Biochemist: A lone tyrosine is the only aromatic residue in this site on an adenine-specific DNA methyltransferase from Pseudomonadota. The target reads: MTKTASARLVLQDVVFVRNKLETEVGHIEWRLYWILAVVFLRSVGHVLDKVDGSNDLDLKKEANALFKSWQIGNEHEIFRSFIDCERNSILKEYESDMSEGPVPVLINLKNKAGCDVIQQVLIEENIYRPMTSGVYEGEDGRTLIDEAISWWESQLDKLDRVDAGQPG

The starting design is an 86-residue minibinder: SSAAEQEAEALEVMQLLSPENLAKVEAAFEMVEERLDRIFRKGEKPEPINVTLEVEGPGGEELSEEQLEAIAEAMAVLLIARLKRR

The predicted pose of the binder on its target:
């Protein structure tokens, strides 16, 4: 029944990939899931336009108007500075604001008698990996994906309400 | 559930430490966070981060090797939990 069904299917794939970023999958696979999440996040808008909007001109007009509205305002910063920006960096320069690789922390505890123990902790990507630059520098990338998912849900809900013909 | 149980157990183990040592652990966690920020946000070389503490029990009692191992493991659990909340 929703007119944004194909765009929402892409967003479901973002959620799937987002869940993979919580697992210990290794550096290379984590990077590939990150790339997929960012690419799919931007593709929601393309699928909305090219698939959902292909046979529904009213939806296409409203989606285009909504897209123009995203160019300003604090509430749409996540689109400009993350969804659009990070995808462009990957596609054009194969670069990401996401840091790579584990960082070891060595915990050495000693008693007064000189007995000591050492515990190593690897800070891997699924534990803490902040954005290295940009507007969202210092924020964990997975938190940004969560914000982007919520933002897309809100935008798609707006379009479904308009197309459903229900007064506000 | 399992992660929350592990964190609760780690907090119980930390009670083996004197109040002064608990304060030093907090300072060490802050230092780790600051070092990670420099690595990830300022582009510093990702070298291992060392935390070294001499510790004792609440009344100054000597801690056994097994207690030191439990505390170090508890610190690892708590550090991970702290970082995941950022």

How do they meet?

Structural biologist: All structures here are modeled, so every effect on binding is a prediction rather than a measurement. The binder's strand pairs with the target's backbone from P104 to K110. Its helix 3 covers the target's strands, while helix 2 lies against that tyrosine, Y128, and the surrounding loop.

Biochemist: With that design as the template, what does E62D do in the binder's loop?

Structural biologist: It is predicted to be harmless. The shorter aspartate loses the hydrogen bond to target N111, but still rests against N111 and K112 and bonds to the backbone of K112 and A113. The template stays.

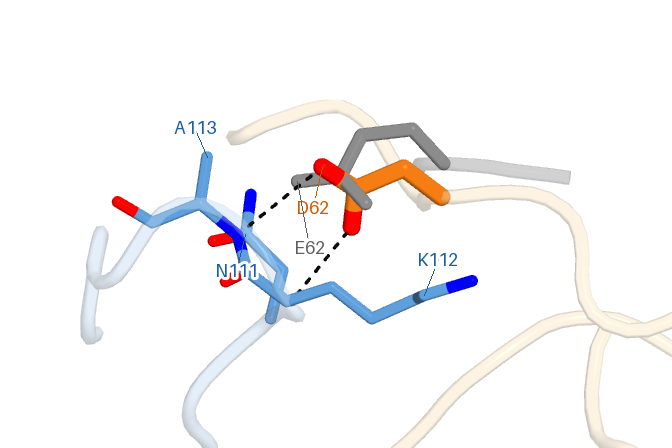
E62D beside target N111, K112 and A113, with the old side chain gray, the new one orange and target residues blue. Each close-up shows one of several predicted models, with close polar atoms joined by dashes; the text counts only contacts that most of the models share.

Biochemist: And R41F, in helix 2?

Structural biologist: Predicted affinity rises. Arginine forms a salt bridge with target E137 and touches G138. Phenylalanine gives up the bridge but stays against both residues and also reaches P130 and T132. Covering proline with a nonpolar ring may be worth more than an exposed ion pair. This mutant becomes the template.

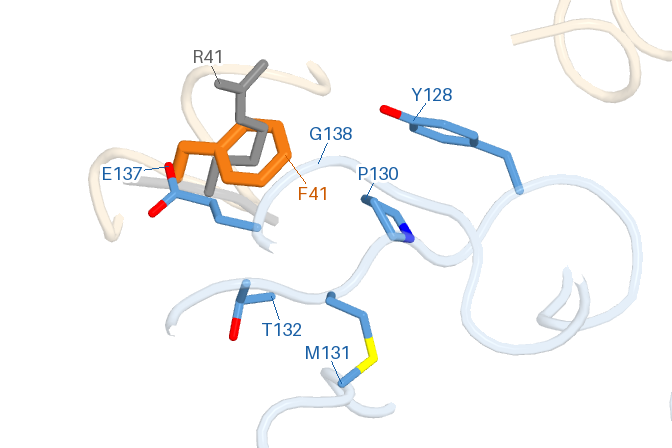
R41F with target Y128, P130, T132 and E137.

Biochemist: What about reversing a charge in helix 3, with E69R?

Structural biologist: Predicted binding holds steady, and the edit is left behind. Either side chain leans on target V117, probably through its nonpolar stem, so the charge seems unimportant.

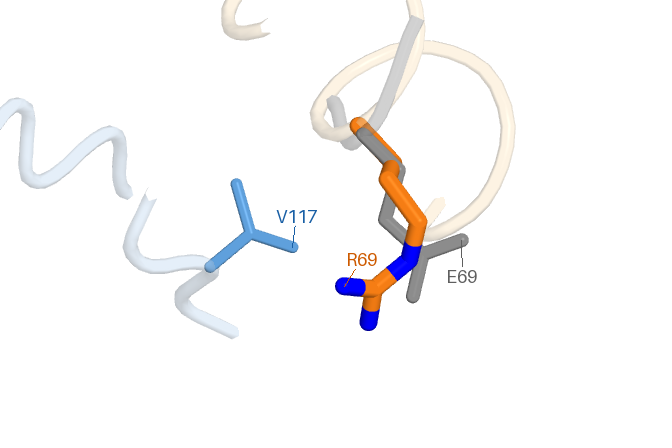
E69R next to target V117.

Biochemist: A72M lies further along that helix. How does it fare?

Structural biologist: It makes little predicted difference. Alanine touches target L109 and Q119, and methionine adds I107, V117 and I118, while binder L68 slips off target K110. There is apparently room for bulk without any reward for it, and the template keeps alanine.

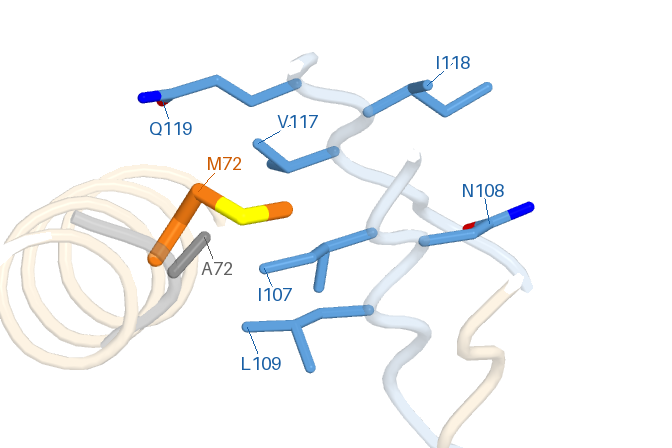
A72M among target I107, L109, V117, I118 and Q119.

Biochemist: Back in helix 2, what comes of F40V?

Structural biologist: The edit is predicted to be harmless, but isn't adopted. The ring spans target S99, Y128, R129 and P130, whereas valine reaches only P130. Binder L36 gains target I123 and binder D37 hydrogen-bonds to Y128, which may compensate.

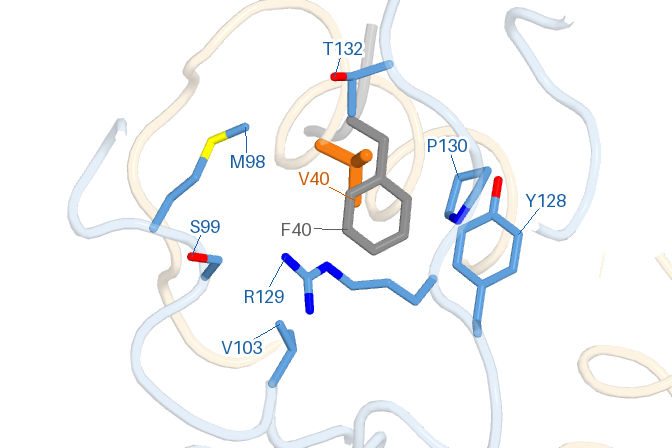
F40V with target S99, Y128, R129 and P130.

Biochemist: And I71D, in helix 3?

Structural biologist: Predicted affinity hardly moves, so the template stands. Isoleucine sits against target L109, which aspartate scarcely grazes. Binder V55 picks up L109, perhaps covering for the lost nonpolar contact.

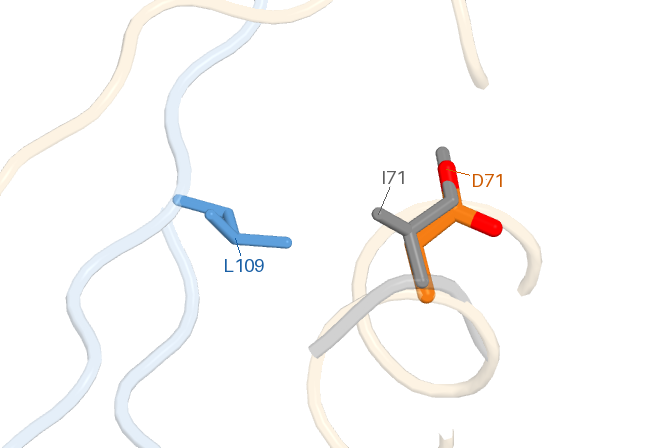
I71D beside target L109.

Biochemist: How does helix 2 take L36T?

Structural biologist: That edit is predicted to diminish binding, and it is dropped. Leucine nestles against target V103 and Y128, while threonine only brushes I123 and Y128. Shorter and more polar, it probably leaves this hydrophobic patch poorly filled.

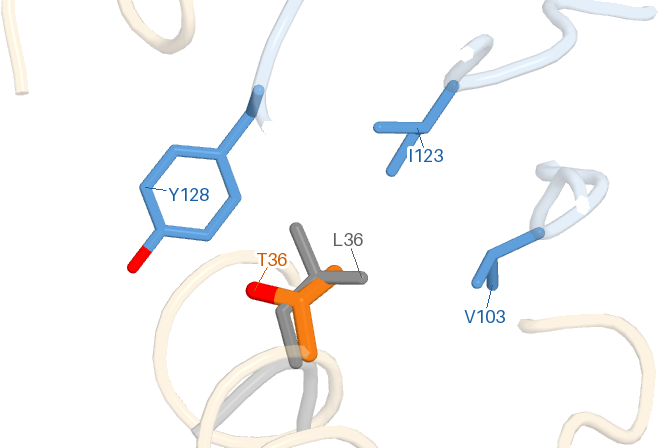
L36T with target V103, I123 and Y128.

Biochemist: What happens with E56D in the loop and I80M in helix 3 together?

Structural biologist: The pair is predicted to be harmless, and neither is kept. Aspartate loses glutamate's salt bridge to target K112, and binder E62 also lets go of that lysine. Methionine covers target V121 and I127 as isoleucine does. The bridge looks dispensable, though opposing effects could be cancelling.

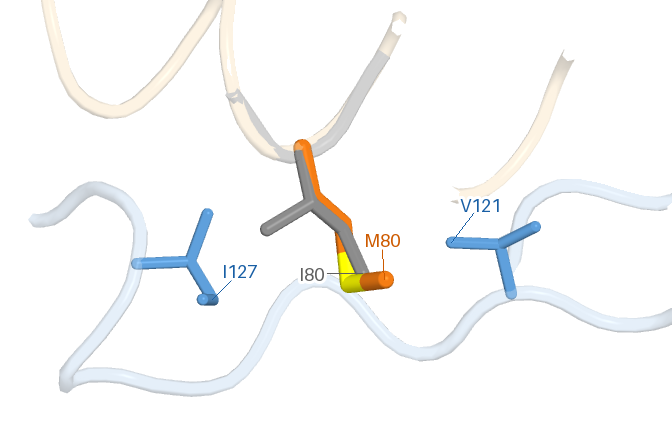
I80M against target V121 and I127.

Biochemist: What about E62P, in the loop?

Structural biologist: Binding is predicted to stay level. Proline forfeits glutamate's hydrogen bonds and packing with target N111, K112 and A113, and makes no lasting contact. Those interactions may contribute little because water offers similar partners. The template retains glutamate.

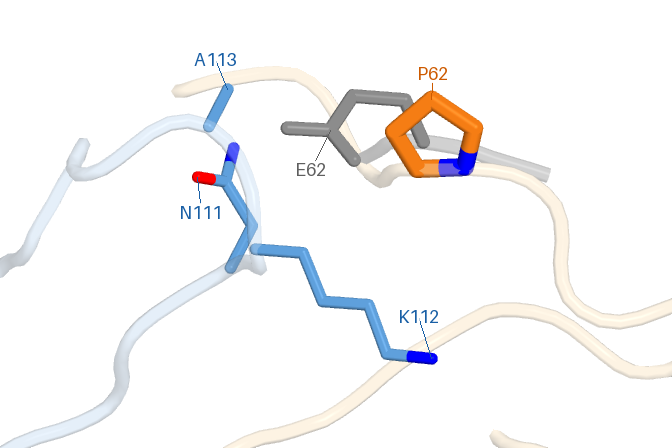
E62P near target N111, K112 and A113.

Biochemist: And F41I, in helix 2?

Structural biologist: Predicted affinity is about the same, so phenylalanine stays. Isoleucine loses target G138 but keeps P130, T132 and E137, and binder K42 gains a salt bridge to E137. That suggests nonpolar bulk can serve here without being aromatic.

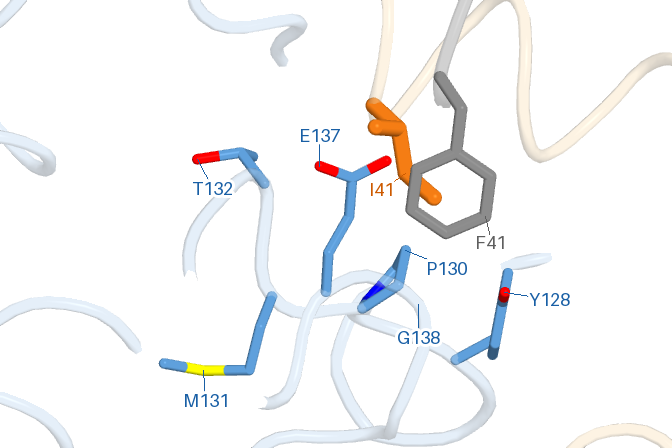
F41I with target P130, T132, E137 and G138.

Biochemist: Does L79A, in helix 3, change anything?

Structural biologist: It is predicted to be harmless and isn't carried forward. Alanine cannot reach target V105 as leucine does, while binder L83 gains Y128. Binder V32 and I49 also lie against V105, which may make this leucine redundant.

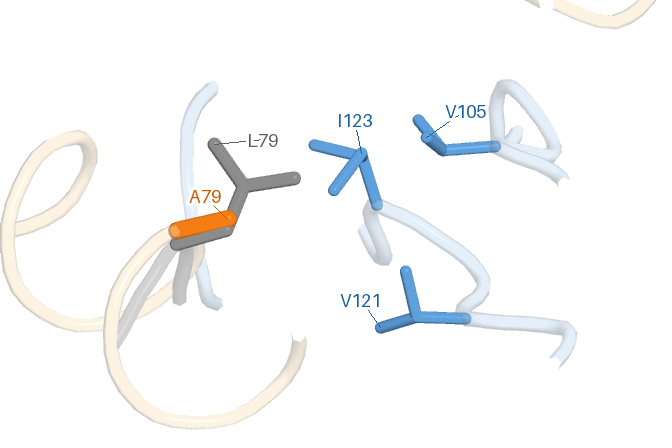
L79A near target V105, V121 and I123.

Biochemist: What if F41R is combined with E62P?

Structural biologist: Predicted affinity falls, and the template is unchanged. Arginine touches target E137 and G138 but abandons P130 and T132, while proline again loses the contacts around target K112. Since E62P alone is neutral on this template, the likely cause is losing the nonpolar side chain at binder position 41.

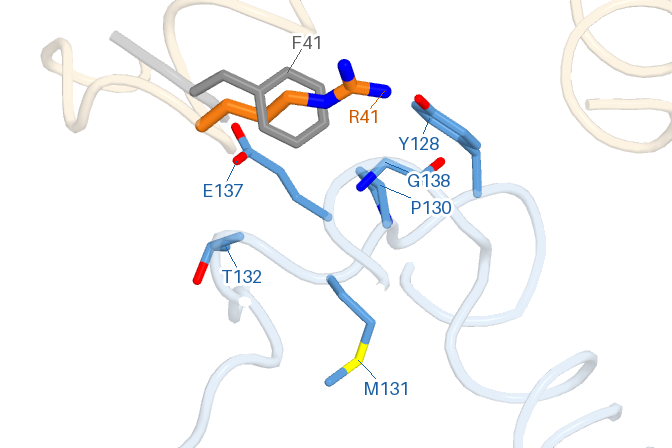
F41R with target P130, T132, E137 and G138.

Biochemist: P46R sits in the loop before the binder's strand. What does it do?

Structural biologist: It is predicted to boost binding. Proline only skims target V103 and P104. Arginine stretches along E100 and V103 and hydrogen-bonds to the backbone of G101. Its length and its hydrogen-bond donors plausibly suit this acidic stretch of the target. The edit joins R41F in the template.

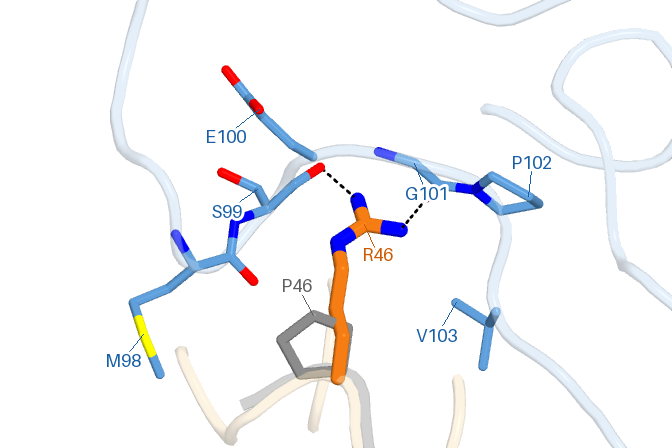
P46R with target E100, G101 and V103.

Biochemist: And D37Y, in helix 2?

Structural biologist: That is predicted to be very harmful, and it is discarded. Aspartate has little contact with target Y128 in this template. Tyrosine lies against Y128, P130, T132 and E137, hydrogen-bonding to E137 and the backbone of T132. However, binder F40 loses P130 and T132, and binder F41 loses E137. The new ring may be crowding its neighbors out of better positions.

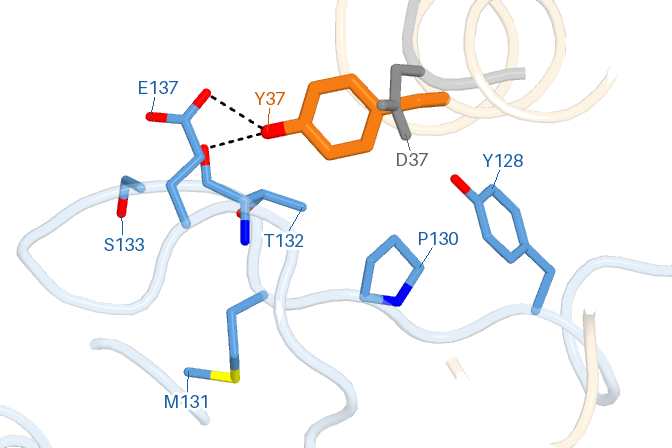
D37Y with target Y128, P130, T132 and E137, the old binder laid onto the new pose.

Biochemist: What of E62D in the loop together with Q67K in helix 3?

Structural biologist: Together they are predicted to be helpful, and both enter the template. Aspartate again loses the hydrogen bond to target N111 while keeping the other contacts. Neither glutamine nor lysine at binder position 67 touches the target steadily, so the contacts don't explain the gain. E62D alone is neutral on the starting design, but Q67K never appears alone, so neither can take the credit.

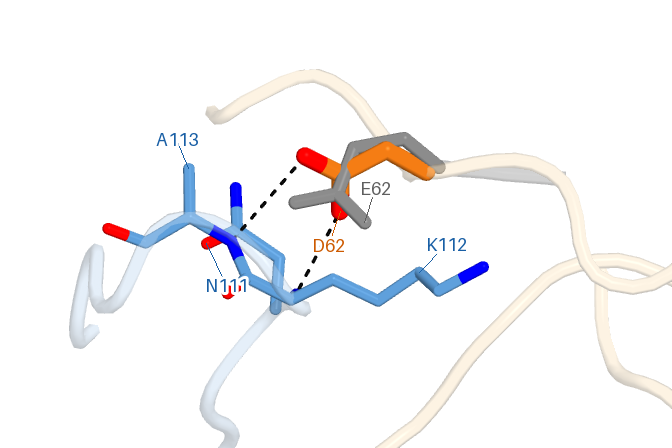
E62D with target N111, K112 and A113.

Biochemist: And L63M, in the same loop?

Structural biologist: Predicted binding is essentially unchanged, and leucine stays. Both residues hydrogen-bond to target N111 through their own backbone, which presumably makes the side chain secondary.

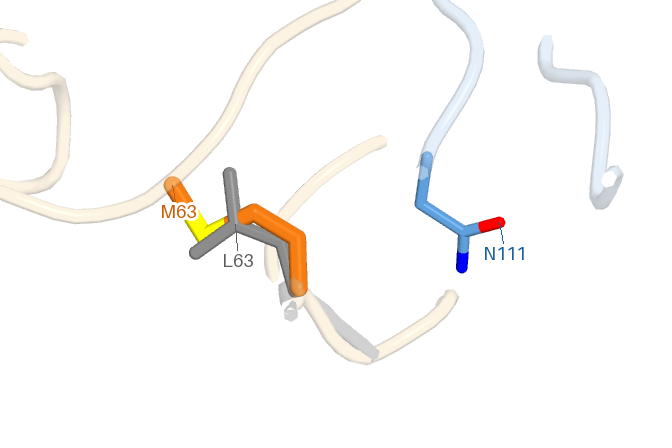
L63M beside target N111.

Biochemist: Which design comes out best overall?

Structural biologist: The one carrying R41F, P46R, E62D and Q67K: SSAAEQEAEALEVMQLLSPENLAKVEAAFEMVEERLDRIFFKGEKREPINVTLEVEGPGGEDLSEEKLEAIAEAMAVLLIARLKRR

Its predicted binding is far better than the starting design's, and its modeled interface is confident. Here binder R46 lies against target D97 and M98 and bonds to the backbone of D97 and G101, though it comes close to the like charge of target R129.

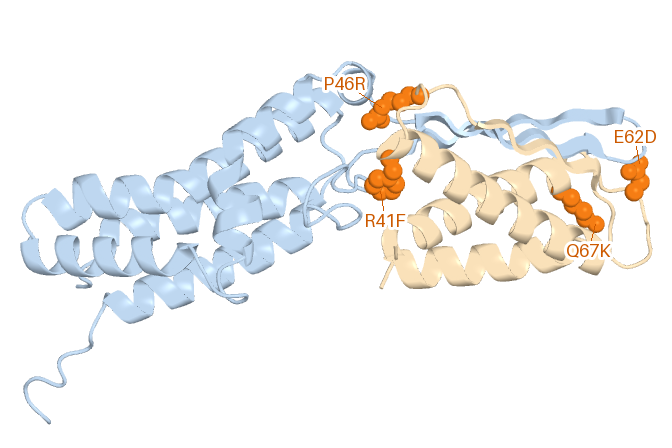
The final complex, with the target pale blue, the binder pale orange and side chains that differ from the start as orange spheres.

Biochemist: So what does this target want from a binder?

Structural biologist: The predictions favor a leucine-like side chain at binder position 36, against target V103 and Y128, and a sizeable nonpolar one at 41, over P130 and T132. At 46 they favor arginine, which reaches the target's backbone around G101. These build on the strand pairing through binder I49, V51, L53 and V55, and on the largely nonpolar face of helix 3, though the strand itself goes unedited.

Binder positions 40, 62, 63, 69, 71, 72 and 79 each tolerate the single edits tried, and D62 with K67 is favored as a pair. The predictions argue against a small polar residue like threonine at 36, arginine at 41 and, most strongly, a bulky tyrosine at 37, even with the extra contacts it makes.